Biochemist: The target is a TetR/AcrR family transcriptional regulator from Eubacteriales: MEAASYHHGNLKNELIEAGIQLINQDGAENFSLRKVAMKCKVSHAAPYKHFKNKEQLLSEMKNFVISKFMDNLEAVVPSHESSSILVDLGIAYIGFFIDNPQYFYFLFSQEVFDLKITVTDGGLTHSDFGPFELFRKTAEEYMTKVELNQSSFSRNIITMWAAVHGLASIFATKHVEYSGDRNVFIREILEQNIVLN

The starting antibody Fv, numbered sequentially along its heavy chain (HC) and light chain (LC), is: VH: EVQLVQSGAEVKKPGESLKISCKASGYSSTNFLIGWVRQMPGKGLEWMGIIFFSNSGTRYSPSFQGQVTISADKSISTAYLQWSSLKASDTAMYYCARVDYVRGLHDYWGQGTLVTVSS VL: DIQMTQSPSSLSASVGDRVTITCQASQDLYFGVNWYQQKPGKAPKLLIYDSDKLQTGVPSRFSGSGSGTDFTLTISSLQPEDIATYYCQQGSILLPPTFGQGTKVEIK

Predicted complex (target, then binder):
Amino acid sequence: MEAASYHHGNLKNELIEAGIQLINQDGAENFSLRKVAMKCKVSHAAPYKHFKNKEQLLSEMKNFVISKFMDNLEAVVPSHESSSILVDLGIAYIGFFIDNPQYFYFLFSQEVFDLKITVTDGGLTHSDFGPFELFRKTAEEYMTKVELNQSSFSRNIITMWAAVHGLASIFATKHVEYSGDRNVFIREILEQNIVLN
Amino acid sequence: EVQLVQSGAEVKKPGESLKISCKASGYSSTNFLIGWVRQMPGKGLEWMGIIFFSNSGTRYSPSFQGQVTISADKSISTAYLQWSSLKASDTAMYYCARVDYVRGLHDYWGQGTLVTVSS
Amino acid sequence: DIQMTQSPSSLSASVGDRVTITCQASQDLYFGVNWYQQKPGKAPKLLIYDSDKLQTGVPSRFSGSGSGTDFTLTISSLQPEDIATYYCQQGSILLPPTFGQGTKVEIK
């Protein structure tokens, strides 16, 4: 690693990425700032310049992954108002985790993932999980535009989320592999199954 | 703290080109969304368009499509609003604002750039 | 496009008065509205988001309510520093966001 030290200018992000790899390998119980420093080949004191403790590092790791995921989803939206916006968001969702399976393992692990969605008479409760909130608001707006009954919104959103998340899970974890064009196959699934009634 | 700093006031003649800027700072992410809002003298706020720095994608209000160009330089966290040929009716205050896309709101605003177009 | 119509276009009130500004959308808004304050010579500031949620640092005399097509901004006890124009705004993801035409608030 003849040039490893010249990455030092973004050490905080290197520590975060190393932390994600370590927590995926060893679990939260065996995760430590010292082990992250060792993986990055820096002094054991170096991480403390950026993080007060393990809990702050874990929080920063979660925020880092969520931010990258949000950027990927938001990149879909600048196209014109398209009848395919929900399918396009679903493809971006699934593709992100196919390309970054380490982020899927980390973000949706029991130690990290704490999203709770409650269905009430007034609809779905607001959550702090930005990727779900983007999807929910986009879906609600689309269903309003095509004049669906609001009584179906929660059911449709939960169904669409389950389908998209399930596909992300089985492809990112390699429980399903597809020998042809994977993106075409996923689009076909979503187009036939992102159904609004 | 997010801050948006706009370029200074401009006095122009009809037919001249103009490019005004909005520099963002205090963002923790390298990707962000900037919207442009026009306020004609004595009038209300008019949404013009938005730029997504992640892919340089733009979305315009129908009233402004083809009338202005929104662009960005991600390397210096700067968005631009540009006219190829100014009209007297372009005389207005122009604000940039950070957009929270999911909530559909404008939570931080630049100080404004006054553009005056007169012969 | 979703049109947002505010009422009244202007008003004058005394310090301590309850002030109510309404905003009507041309179609149902399940995602609500945001409210902005623009003091004379200043950039707008966000007051209320998602119809009824108070932005950090905004005095509690400001409140928002409404759903569907009808939304309200209320100032429970008008103060001299509340002289401003107030705008509602819908934040569509699929359609361009739009502002109401504004309501100018003055002190008698």

Structural biologist: However plausible they seem, all the structures and binding effects here are computed, not measured.

Biochemist: The first round is LC Y30R/L94F. Is it a stronger binder than the parent, or a weaker one?

Structural biologist: A much weaker one, by prediction. In the parent, Y30 in CDR-L1 lies against target E140 and T144. L94 in CDR-L3 packs against target I85, E141 and Y142, and its backbone hydrogen-bonds to E141. The variant has no reliable docked structure, and either mutation could be responsible.

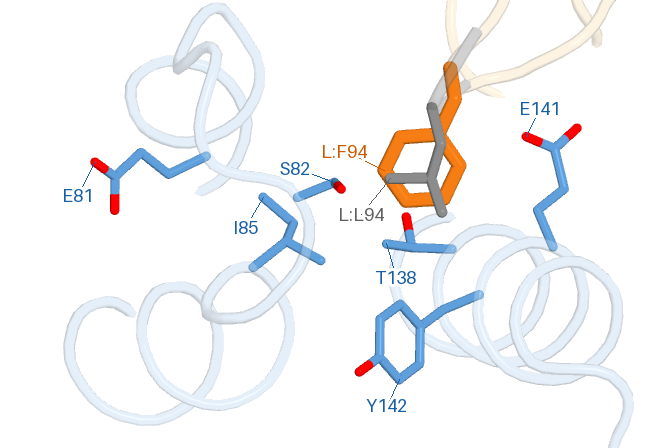
LC L94F near target I85, E141 and Y142, with the old side chain gray, the new one orange and target residues blue. The close-ups each come from a single predicted structure, whose polar contacts are dashed; the text goes by what most predictions agree on, which may be fewer bonds.

Biochemist: What's the verdict on LC L94S alone?

Structural biologist: Unfavourable, with far weaker predicted binding and no dependable pose. Serine keeps the backbone but is small and polar, so it probably cannot replace leucine's hydrophobic contact with target I85 and Y142.

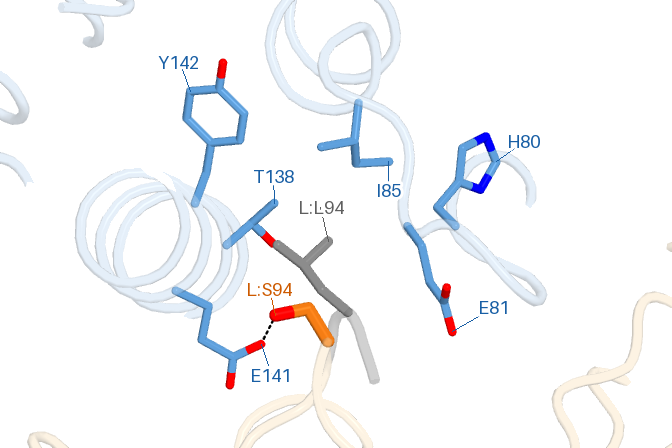
LC L94S with target I85, E141 and Y142.

Biochemist: True or false: compared with the parent, LC L94Y changes binding very little.

Structural biologist: False; predicted binding deteriorates sharply, and the complex is again uncertain. Tyrosine offers plenty of surface, but as a flat ring with a polar tip. I infer that the site by target I85 suits leucine's branched, nonpolar shape.

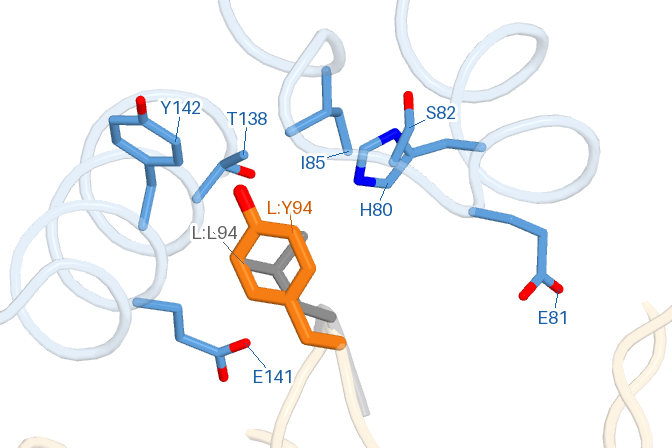
LC L94Y beside target I85, T138 and Y142.

Biochemist: How does LC D50Y/L94N compare with the parent in affinity?

Structural biologist: It is predicted to fall far short, with no trustworthy binding mode. D50 in CDR-L2 only grazes target K137 in the parent. Asparagine is close to leucine in size but puts a polar amide by target I85. That is a plausible cause, though D50Y may contribute.

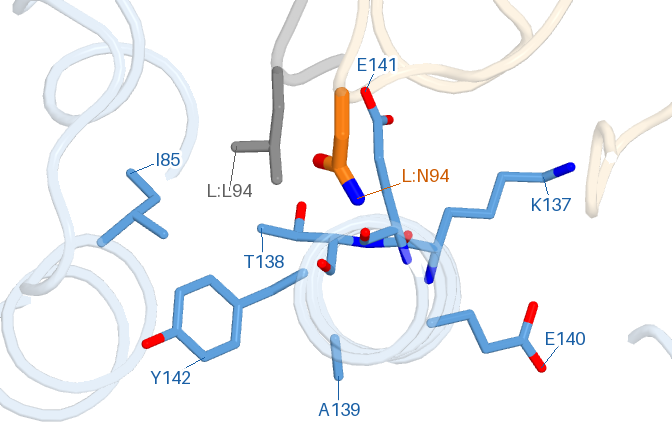
LC L94N, overlaid on the parent's pose, with target I85, E141 and Y142.

Biochemist: Is HC N31R with LC G91F stronger or weaker?

Structural biologist: Stronger in the prediction, so it becomes the parent. N31 in CDR-H1 hardly reaches target D71, whereas the longer, positive arginine lies along target S67, M70 and D71 and forms a salt bridge with E74. The HC V102 backbone also gains a hydrogen bond to target K137. LC position 91 makes no consistent target contact before or after. The salt bridge is an attractive explanation, but an indirect effect of G91F remains possible.

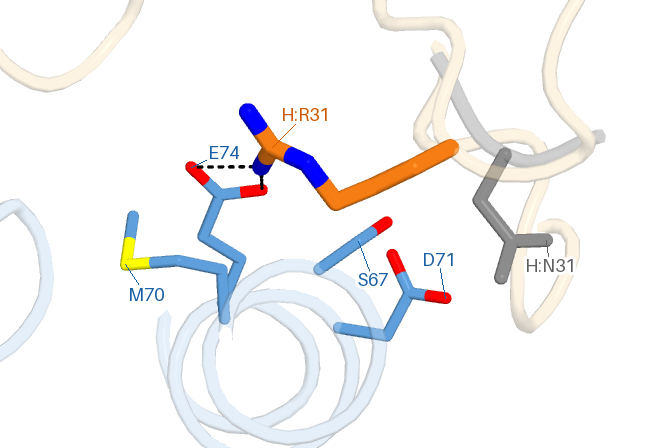
HC N31R with target S67, M70, D71 and E74.

Biochemist: What's the verdict on HC R31K/V102D?

Structural biologist: Very unfavourable for computed binding, with no convincing pose. Lysine keeps the charge but lacks arginine's broad hydrogen-bonding group for target E74. V102 in CDR-H3 rests against target G130 and E133, so aspartate could be repelled by that glutamate. The two effects cannot be separated.

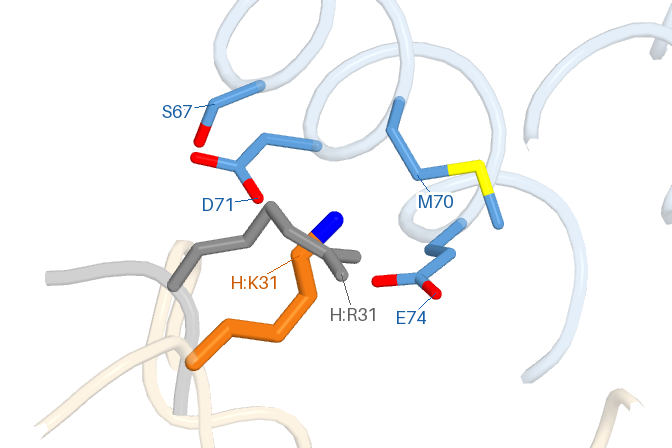
HC R31K beside target M70, D71 and E74.

Biochemist: True or false: HC F52T with LC I93W changes binding very little.

Structural biologist: True, as modelled, and the parent stays. F52 in CDR-H2 covers target E74, V77 and P78, while the smaller threonine meets A75 and P78. In CDR-L3, tryptophan keeps I93's contact with target K137 and backbone bond to E141, and adds packing against E141. HC R59 gains a hydrogen bond to the target V77 backbone, but HC N55 leaves target A75 and LC L94 loses its backbone bond. Gains and losses may cancel.

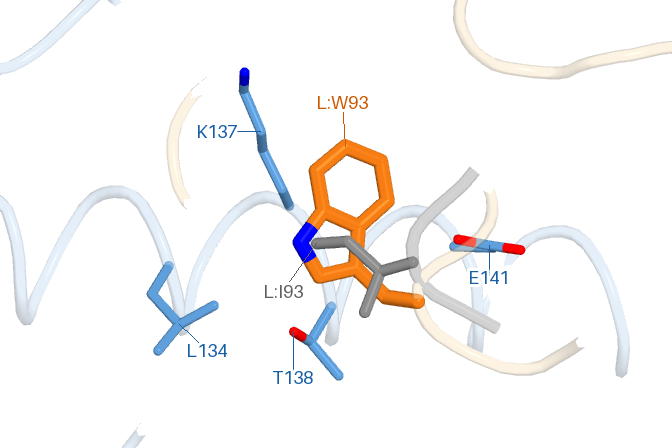
LC I93W with target L134, K137, T138 and E141.

Biochemist: How does HC Y101L compare with the parent?

Structural biologist: It outperforms it in predicted affinity and is carried forward. In CDR-H3, tyrosine packs against target V77, while leucine reaches both V77 and E74. LC I93 also picks up target V77, although HC V102 loses target E133. A compact hydrophobic side chain seems to let the two loops settle around V77.

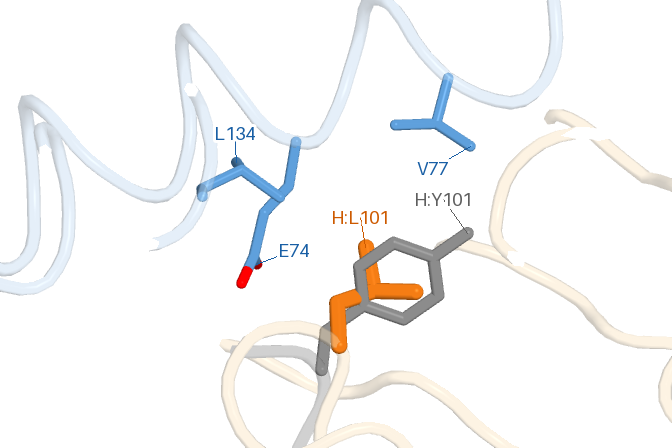
HC Y101L with target E74, V77 and L134.

Biochemist: Which better describes HC L101F with LC I93L: stronger or weaker?

Structural biologist: Much weaker, the prediction says. Phenylalanine keeps target V77 but trades E74 for L134, and HC L33 loses E74 too. LC L93 retains target T138 and the backbone bond to E141, but exchanges V77 for K137. Both mutations preserve hydrophobicity, so shape probably matters, though neither can be blamed alone.

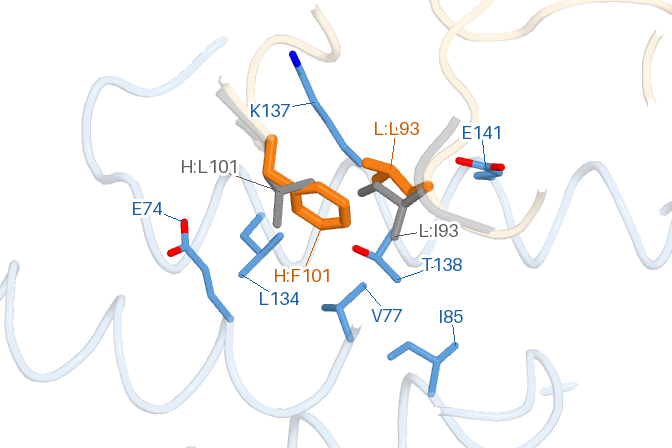
LC I93L and HC L101F with target E74, V77, L134, K137 and T138.

Biochemist: And the verdict on HC L101Q?

Structural biologist: Unfavourable, with weaker modelled binding. Leucine's packing against target E74 and V77 gives way to glancing contacts with those residues and L134. A polar amide is presumably a poor partner for the valine and leucine there.

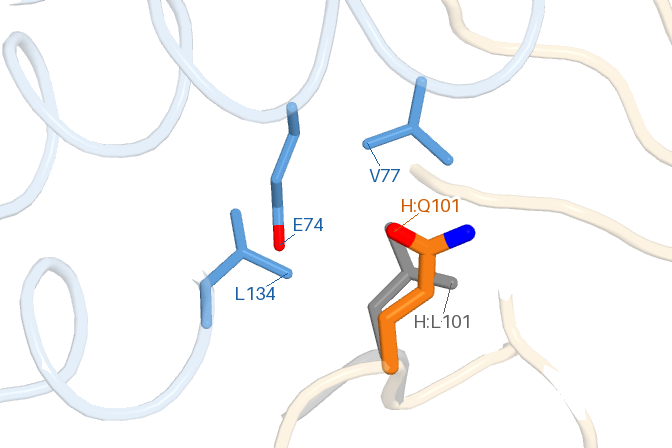
HC L101Q beside target E74, V77 and L134.

Biochemist: True or false: LC L94W changes binding very little.

Structural biologist: False; computed binding deteriorates. Tryptophan keeps target I85, E141 and Y142, adds S82, S83 and T138, and hydrogen-bonds to the T138 backbone. HC V102 also regains target E133. However, leucine's contact with target H80 and its backbone bond to E141 disappear. A large ring can evidently be accommodated, but perhaps only by shifting the loop, so touching more residues need not help.

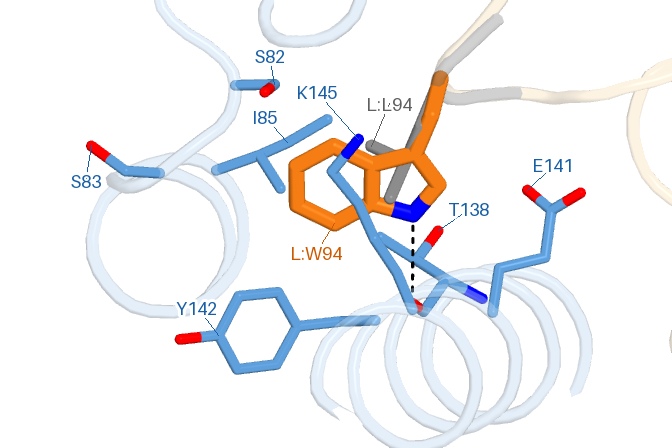
LC L94W with target S82, S83, I85, T138, E141 and Y142.

Biochemist: How does HC R103Y with LC I93Q compare in affinity?

Structural biologist: It falls well below the parent in the prediction and has no credible pose. R103 in CDR-H3 merely brushes target K137, while I93 packs against target V77 and T138. Making that hydrophobic contact polar could be costly, but so could altering the heavy-chain loop.

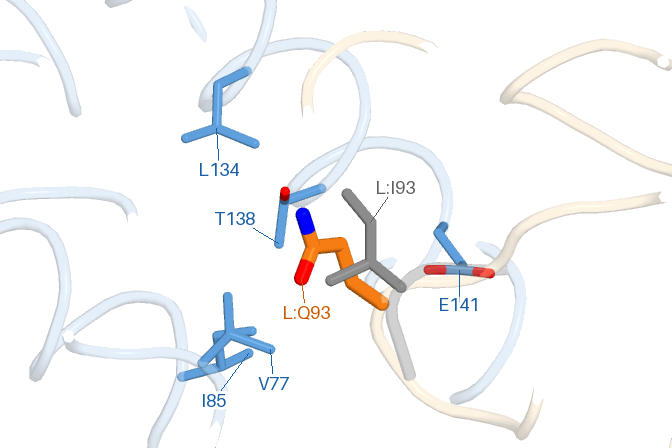
LC I93Q near target V77, L134, T138 and E141.

Biochemist: Is HC R59F a stronger binder or a weaker one?

Structural biologist: Neither; it is predicted to bind about equally, so the parent keeps arginine. R59 in CDR-H2 leans on target P78, which phenylalanine only skims. That suggests neither the charge nor the close packing is essential here.

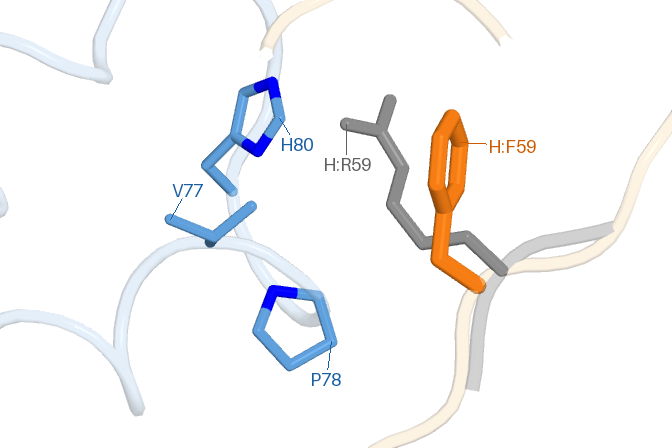
HC R59F with target V77, P78 and H80.

Biochemist: What's the verdict on HC R59K with LC L94H?

Structural biologist: Unfavourable; binding is expected to weaken. Lysine replaces the packing on target P78 with faint contacts to V77, P78 and S79. Histidine keeps target I85, E141 and the backbone bond, but loses H80 and Y142. Since position 59 tolerates phenylalanine, I suspect the histidine, though this pair does not isolate it.

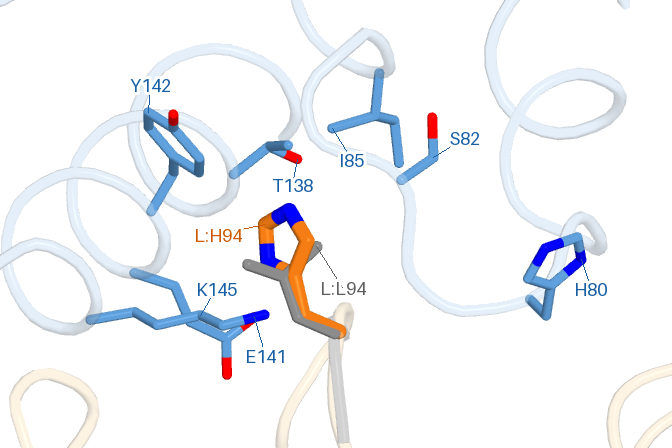
LC L94H with target H80, I85, E141 and Y142.

Biochemist: True or false: HC G104Q changes binding very little.

Structural biologist: False; predicted binding improves, and the mutation is kept. G104 in CDR-H3 has no steady contact with the target, whereas glutamine reaches across to hydrogen-bond with target E141. LC F31 loses its packing on target K137, and LC L94 on target H80, but the new bond apparently outweighs both.

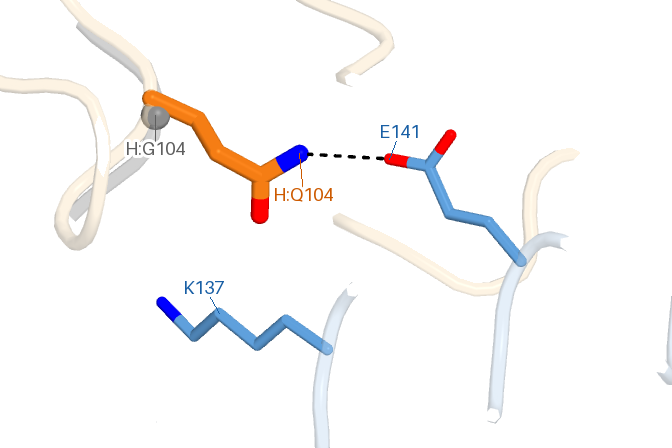
HC G104Q with target K137 and E141.

Biochemist: Which design is best overall?

Structural biologist: The one carrying HC N31R/Y101L/G104Q and LC G91F. Its predicted binding is far better than the starting design's, and its interface is confidently modelled.

Its sequence is: VH: EVQLVQSGAEVKKPGESLKISCKASGYSSTRFLIGWVRQMPGKGLEWMGIIFFSNSGTRYSPSFQGQVTISADKSISTAYLQWSSLKASDTAMYYCARVDLVRQLHDYWGQGTLVTVSS VL: DIQMTQSPSSLSASVGDRVTITCQASQDLYFGVNWYQQKPGKAPKLLIYDSDKLQTGVPSRFSGSGSGTDFTLTISSLQPEDIATYYCQQFSILLPPTFGQGTKVEIK

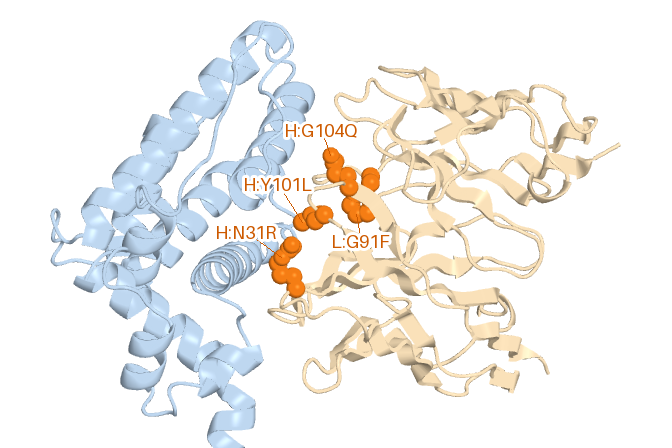
The final complex, with the target pale blue, the binder pale orange and side chains that differ from the start as orange spheres.

Biochemist: So what does this target want from a binder?

Structural biologist: The predictions favor hydrophobic side chains of the right shape, flanked by partners for two target glutamates. Target E141 takes hydrogen bonds from HC Q104, LC S92 and the backbones of LC I93 and L94. Target E74 pairs with arginine at HC 31, although that mutation's gain is shared with LC G91F.

Leucine is favored at LC 94, against target I85 and Y142, and at HC 101, against target E74, V77 and L134. Isoleucine at LC 93 and valine at HC 102 are worth keeping beside target K137, though the evidence comes from paired mutations. HC F52 covers target V77 and P78, and LC Y30 extends the interface over target E140, T144, Q150 and F153. HC 59 looks more forgiving.

The predictions argue against polar or aromatic replacements for either leucine, and against extra bulk that costs a backbone hydrogen bond to target E141.